# A nanobody against a Spirochaeta thermophila polymerase beta domain

The target is the DNA polymerase beta domain protein region from Spirochaeta thermophila: MPSAIQRRSFGSLVIYSVDRTLIHRALDDYVKKLQQRPEVEAVVLFGSFNTDRFGVGSDVDILVVVRDTPVPFFDRSAHYRPEEFPVDIDVFVYTVEEVRRGQPLARTALEGGTVLWAREGMDVKALITG

The starting binder is a nanobody (VHH): QVQLVESGGGSVQAGGSLRLSCAASGSTFSIHAMGWFRQAPGKEREGVAALIKRNGFTYYANSVKGRFTVSLDNAKNTVYLQMNSLKPEDTALYYCAALVSRKGNGYSAASFAYWGQGTQVTVSA

The predicted pose of the binder on its target:
């Protein structure tokens, strides 16, 4: 997969920038693959990508909410992350119940994040309001 | 090239508290996350808590949530684990670990490239 970091030269000056269209396309593909996993209930984009502060060296941050999973908590990122992505990506995985119980990272993600997809009937942001 | 040194372990009665410290030296700017892991005799090493340096996000194993707090002192390059309401089940060798690459296994033990030698915590009934 090509990198989303673009390099341009103007004589001796080199400028790096971020191809956000490539990132959005990669997110769409990733979300489609996650939808095929029956335990996945929602996918939320959060962190600096939703802001003007996103740039070269920034990460994409993703919350994946699952109904339930046998995967131990600290192993979940590896199980759900994409095999390839055009920039650095952090994936955080919580069950519906863990979100309801007030896991701090999940609350932060849902308060400021954009829901990329949710399974029919899942109101993922309502999990933190009660 | 990161070196990690744990301290603060010891023996305590159930219900007590301990504060573990992990001093990092070397190429500390390359550290993405700091984690605490533990291993009881005859059991596999398990994750306890982690802190992501860039944004301060923390997460905890369910067994320690509400009792343990991970924190970072950037000026000292030192991560702490405050352990309250200790139980005999918390008895283990506690390791500090540093993650410099986000590729691979996420925040599991396999993703952490640098490890301390461990500090013993013993909680008596």
């Amino acid at each position: 997969m090509p990198s989303a970091i673009q390099r341009r030269s103007f004589g001796s000056l080199v400028i790096y920038s971020v191809d956000r269209t490539l990132i959005h396309r990669a997110l769409d593909d990733y979300v489609k693959k996650l939808q095929q996993r029956p335990e996945v209930e929602a996918v939320v984009l959060f962190g600096s990508f939703n802001t003007d502060r996103f740039g070269v060296g920034s990460d994409v941050d993703i919350l994946v909410v699952v109904r339930d999973t046998p995967v131990p908590f600290f192993d979940r990122s590896a199980h759900y992350r994409p095999e390839e992505f055009p920039v650095d990506i952090d994936v955080f995985v919580y069950t519906v119940e863990e979100v309801r119980r007030g896991q701090p990272l999940a609350r932060t993600a849902l308060e400021g994040g954009t829901v990329l997809w949710a399974r029919e009937g899942m109101d993922v942001k309502a999990l933190i309001t009660g | 090239q990161v070196q990690l040194v744990e301290s603060g372990g010891g023996s305590v009665q159930a219900g007590g508290s301990l504060r573990l410290s992990c001093a990092a030296s070397g190429s500390t700017f390359s550290i993405h996350a700091m984690g605490w892991f533990r291993q009881a005799p005859g059991k596999e090493r398990e994750g306890v808590a982690a802190l992501i340096k860039r944004n301060g996000f923390t997460y905890y194993a369910n067994s320690v949530k509400g009792r343990f707090t991970v924190s970072l002192d950037n000026a000292k390059n030192t991560v702490y684990l405050q352990m309250n309401s200790l139980k005999p089940e918390d008895t283990a060798l506690y390791y500090c670990a540093a993650l410099v690459s986000r590729k691979g296994n996420g925040y599991s033990a396999a993703s952490f490239a640098y490890w301390g030698q461990g500090t013993q915590v013993t909680v008596s009934a």

The target site has an acidic cluster (D59, D61, D88, D90), a largely hydrophobic surface (F46, F73, F74, F92, L105, T108) and a polar edge (E98, R101, Q103). F73 and F74 belong to a helical stretch that continues through D75 to A78. The nanobody approaches mainly through CDR2 and CDR3.

Residues are numbered sequentially along each chain, without an antibody numbering scheme. All structures and binding outcomes here are predictions, with no affinity measurements behind them. Each design adds one mutation to the template, meaning the best design so far.

## The acidic cluster and CDR2

With R54D in place, predicted binding is weaker than for the template, here the starting nanobody. Binder R54 lies against target D59 and forms salt bridges with D59, D61 and D90. The aspartate form has no reliable modelled position on the target, probably because a negative charge now faces the carboxylates that attract arginine.

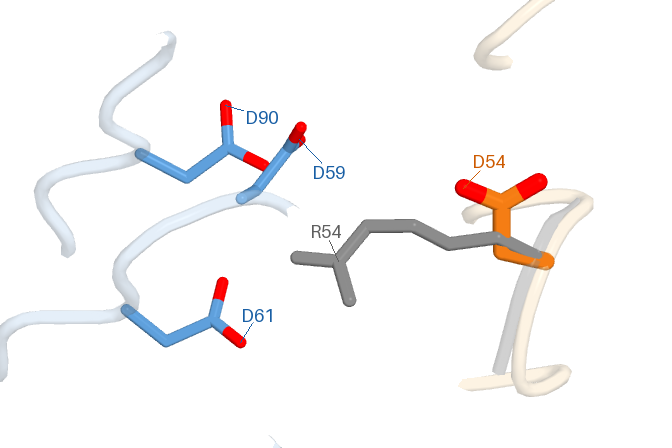
R54D is overlaid on the template's pose, with the old side chain in gray, the new one in orange, and target D59, D61 and D90 in blue. Dashes in these pictures mark polar contacts in a single prediction; only those that persist from model to model count as bonds in the text.

## CDR3 along the helix

Against the target, the G106V form is predicted to perform far worse than the template. Binder G106 only grazes target S77 and A78, and with valine the nanobody cannot be placed with confidence. There may be no room for a branched side chain, or the loop may need a backbone shape that glycine adopts more easily.

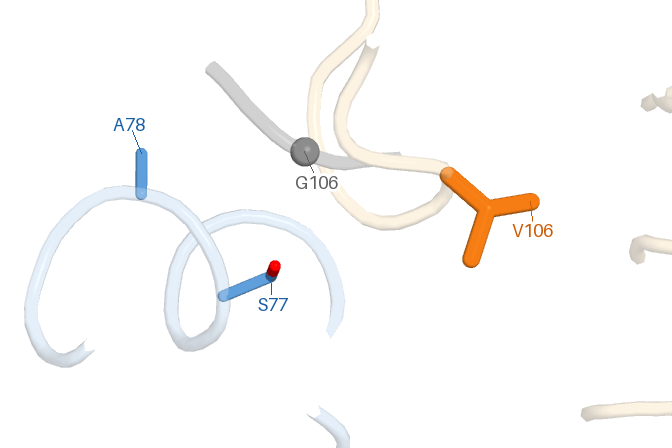
G106V is overlaid on the template's pose beside target S77 and A78.

The computed verdict on S108L is that it is detrimental. Binder S108 makes a backbone-to-backbone hydrogen bond with target F74 and rests against D75. The leucine form yields no dependable complex, so the cause is uncertain, though its branched side chain may fit poorly so near the helix.

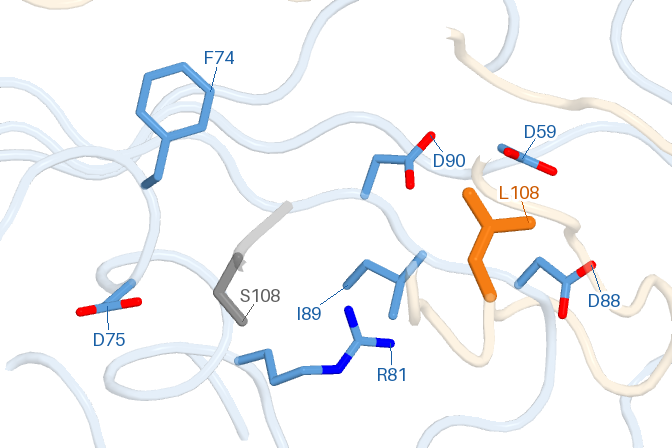
S108L is overlaid on the template's pose, with target residues including F74, D75 and R81.

## Around target F92 and away from the contact surface

Benchmarked against the template, I52S ranks about equally for predicted binding and is not kept. Binder I52, in CDR2, touches target F92, whereas serine holds no lasting contact. Meanwhile binder Y107 gains contact with target F74 and loses its hydrogen bond to D90. Either the isoleucine contributes little or the rearrangement compensates for its loss.

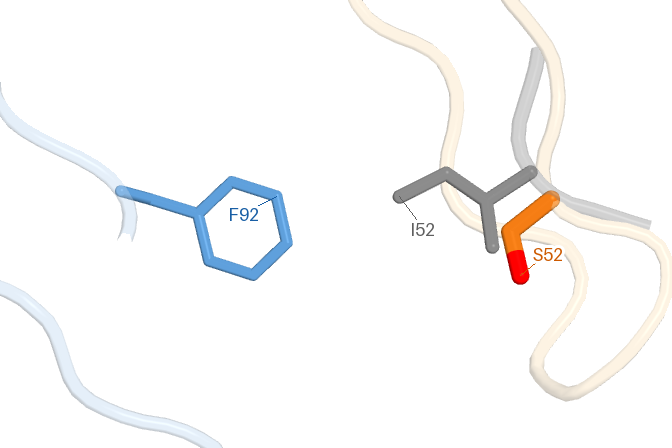
I52S is shown beside target F92.

S111A is likely an improvement in modelled binding, and this design becomes the template. Neither serine nor alanine at this CDR3 position touches the target steadily, so the contacts do not explain the gain. An effect on the loop's own conformation is possible.

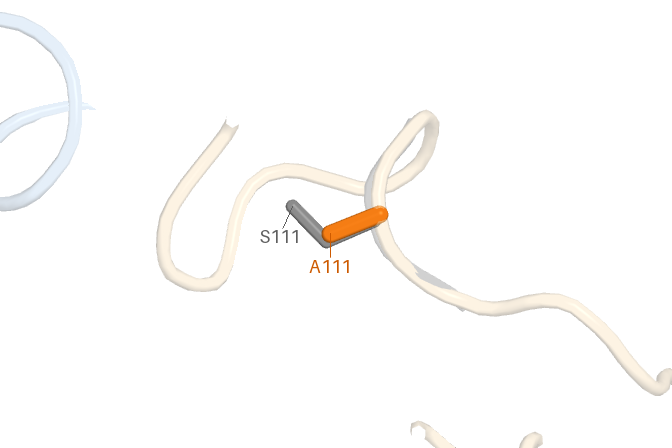
S111A is shown with no target residue near enough to draw.

## Between the helix and the acidic cluster

With S108M in place, expected binding is about the same as for the template, which keeps its serine. Methionine preserves the backbone hydrogen bond to target F74 and exchanges the serine's hydrogen bond to D75, present in this template, for packing against D75 and A78. Since this long, flexible side chain is tolerated, leucine's difficulty seems more a matter of shape than of size, although the two are tested on different templates.

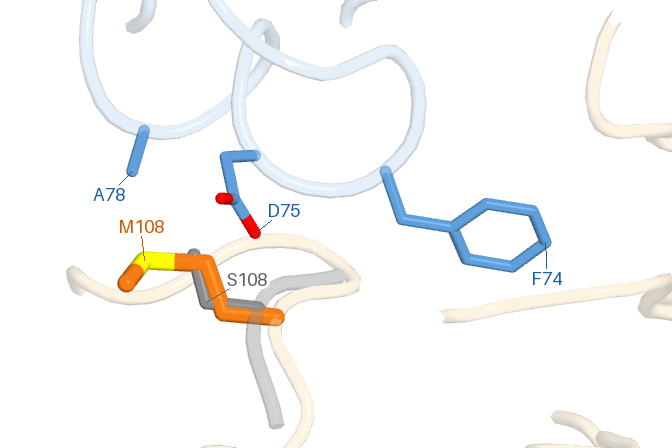
S108M is shown with target F74, D75 and A78.

The Y107S form is predicted to perform far worse against the target than the template. Binder Y107, in CDR3, hydrogen bonds to target D90 and sits against F92, linking the acidic and hydrophobic parts of the site. Serine is probably too short to do either, and no convincing bound arrangement emerges.

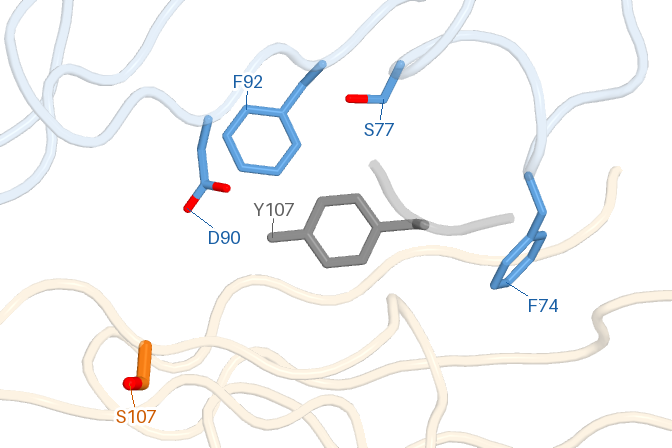
Y107S is overlaid on the template's pose near target F74, S77, D90 and F92.

For R54H, the predicted effect is detrimental. Histidine keeps the contact with target D59 but loses the salt bridges to D59, D61 and D90. It is shorter than arginine and mostly uncharged at neutral pH. Together with R54D, this suggests that the position needs a positive charge with enough reach to enter the cluster.

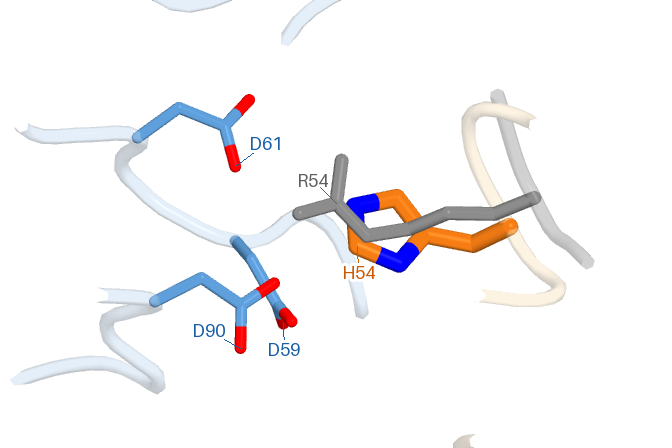
R54H is shown with target D59, D61 and D90.

Compared with the template, Y107D ranks far lower for predicted binding. The tyrosine that meets target D90 and F92 is gone, and the model finds no trustworthy placement. Aspartate may also be repelled by D90, but neutral serine fares badly too, so losing the long aromatic side chain is the simpler shared explanation.

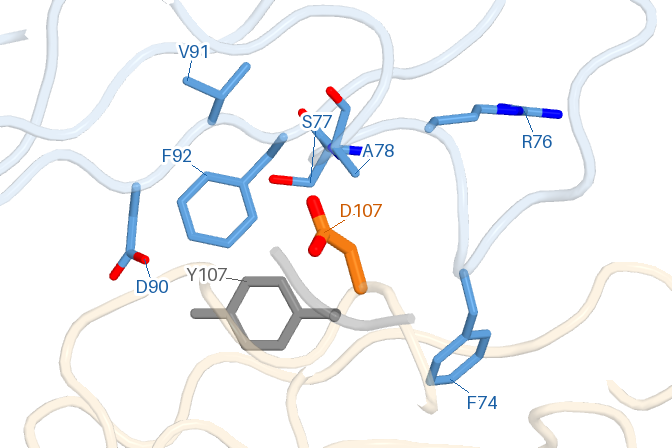
Y107D is overlaid on the template's pose, with target residues including F74, D90 and F92.

G104I is likely a setback for computed binding. Binder G104, in CDR3, lightly brushes target A78 and R81, while isoleucine retains only a marginal contact with R81. The added bulk finds no useful packing and may restrict a loop that benefits from glycine's flexibility.

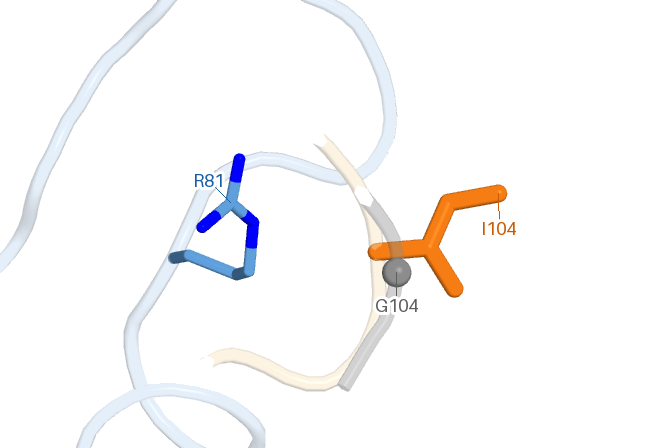
G104I is shown beside target R81.

With S108E in place, predicted binding is far weaker than for the template. Binder S108 hydrogen bonds to the backbone of target F74 and to D75, whereas the glutamate form has no well-defined binding mode. Repulsion between its carboxylate and that of D75 is a plausible cause.

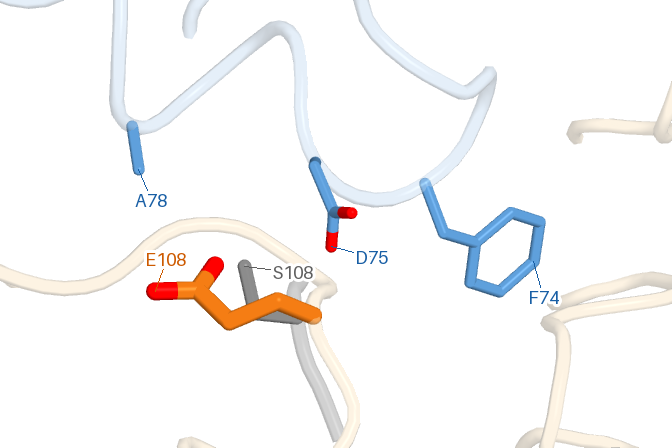
S108E is shown with target F74, D75 and A78.

Against the target, the S108D form is expected to perform far worse than the template. Again the complex is too uncertain to show what becomes of the serine's bonds to target F74 and D75. Shortening the acidic side chain brings no rescue, which points toward charge as the problem.

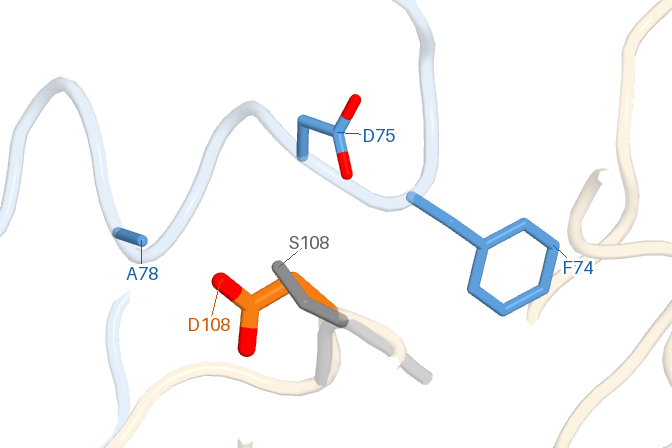
S108D is shown with target F74, D75 and A78.

## The hydrophobic surface and its bordering helix

The computed verdict on F57L is that it is beneficial, and it joins S111A in the template. Binder F57, in CDR2, contacts target F46, F92, L105 and T108, and leucine keeps all but F92. Elsewhere, binder Y107 gains packing against target D90, and binder Y59 loses contact with target F92. The smaller hydrophobic side chain may let the loops settle more comfortably, though the contacts alone do not establish that.

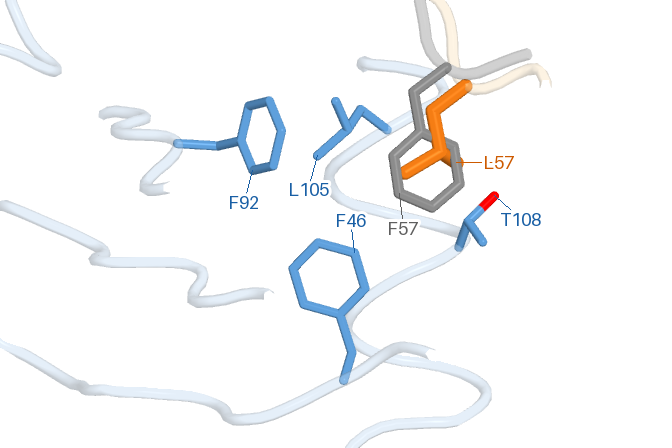
F57L is shown among target F46, F92, L105 and T108.

Benchmarked against this template, L57V ranks lower for predicted binding, so leucine stays. Valine touches target F92 and L105 but no longer reaches F46 or T108. Binder Y59 shifts from target L105 to F92, and binder framework residue Y60 loses both its backbone hydrogen bond to target Q103 and its contact with P104. Valine appears too short to span the patch, with effects that spread to its neighbours.

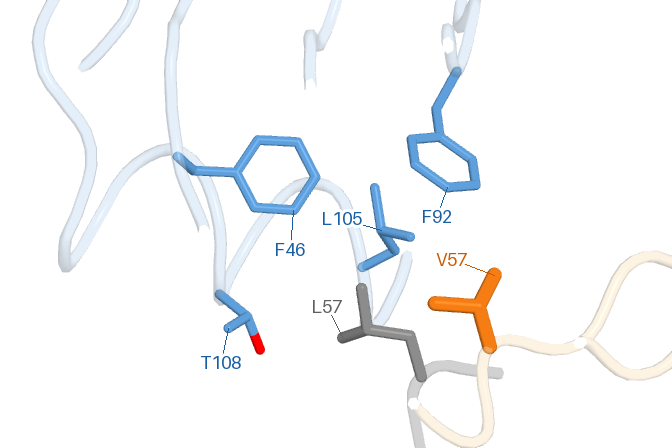
L57V is shown among target F46, F92, L105 and T108.

S108R is likely a large setback for modelled binding. Like serine in this template, arginine makes the backbone bond to target F74 and lies against D75, but it forms no salt bridge there. Farther away, binder N62 loses its hydrogen bonds to target E98 and Q103, and binder Y107 loses its packing on target D90. Accommodating the large, charged group may shift the nanobody enough to loosen distant contacts.

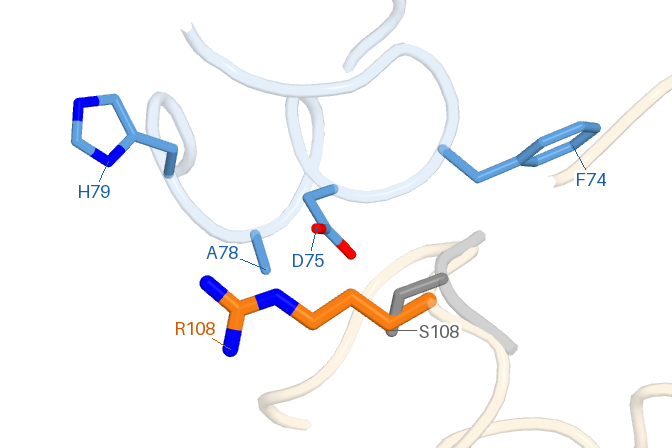
S108R is shown with target F74, D75, A78 and H79.

With Y59M in place, predicted binding is far stronger than for the template, and the mutation is kept. Binder Y59, in CDR2, contacts target F73, F74 and L105. Methionine retains these and adds F92, while binder R102 gains a hydrogen bond to the backbone of target I89. A flexible, nonpolar chain probably conforms to this group of aromatic rings better than a rigid tyrosine does.

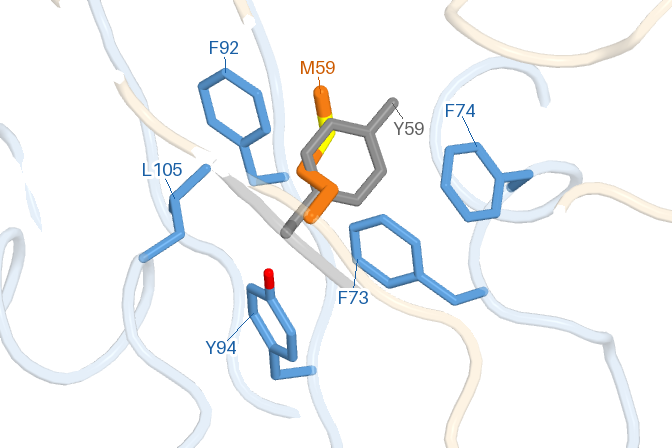
Y59M is shown among target F73, F74, F92, Y94 and L105.

## The interface as a whole

The best design carries F57L, Y59M and S111A. It ranks far above the starting nanobody for predicted binding, and its interface is modelled with confidence.

Its sequence is: QVQLVESGGGSVQAGGSLRLSCAASGSTFSIHAMGWFRQAPGKEREGVAALIKRNGLTMYANSVKGRFTVSLDNAKNTVYLQMNSLKPEDTALYYCAALVSRKGNGYSAAAFAYWGQGTQVTVSA

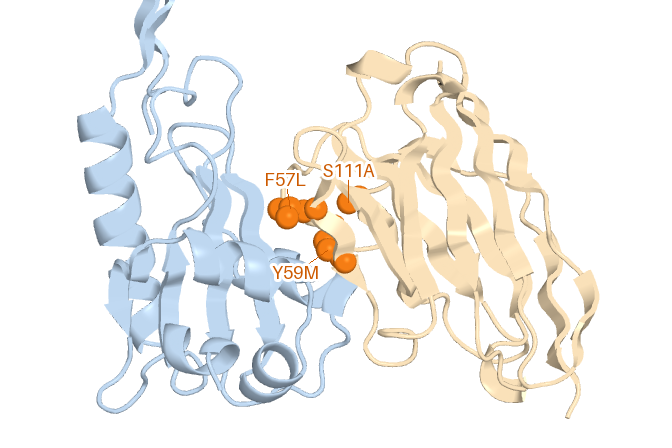
The final complex is shown with the target in pale blue, the binder in pale orange, and the side chains from F57L, Y59M and S111A as orange spheres.

On the target's hydrophobic surface, the predictions favor nonaromatic, hydrophobic side chains with adequate reach. Binder L57 spans target F46, L105 and T108, where valine seems to fall short, and binder M59 fits among target F73, F74, F92 and L105. Binder position 52 is more forgiving, accepting serine with little change.

At the acidic cluster, they favor keeping binder R54 for its long, positively charged side chain, and binder Y107 for a ring against target F92 together with a hydrogen bond to D90. The shorter or acidic replacements tried at these positions all lower predicted binding. Binder H32 and R102 also engage the cluster, and framework N62 and K65 meet the target's polar edge, but none of these is tested by mutation.

Along the helix, the predictions favor glycine at binder positions 104 and 106, and an uncharged, unbranched residue at 108, serine or methionine, that preserves the backbone bond to target F74. Alanine is preferred to serine at binder position 111, for reasons the contacts do not reveal. The changes to avoid in this loop are branched bulk at 104, 106 or 108, and a charge of either sign at 108.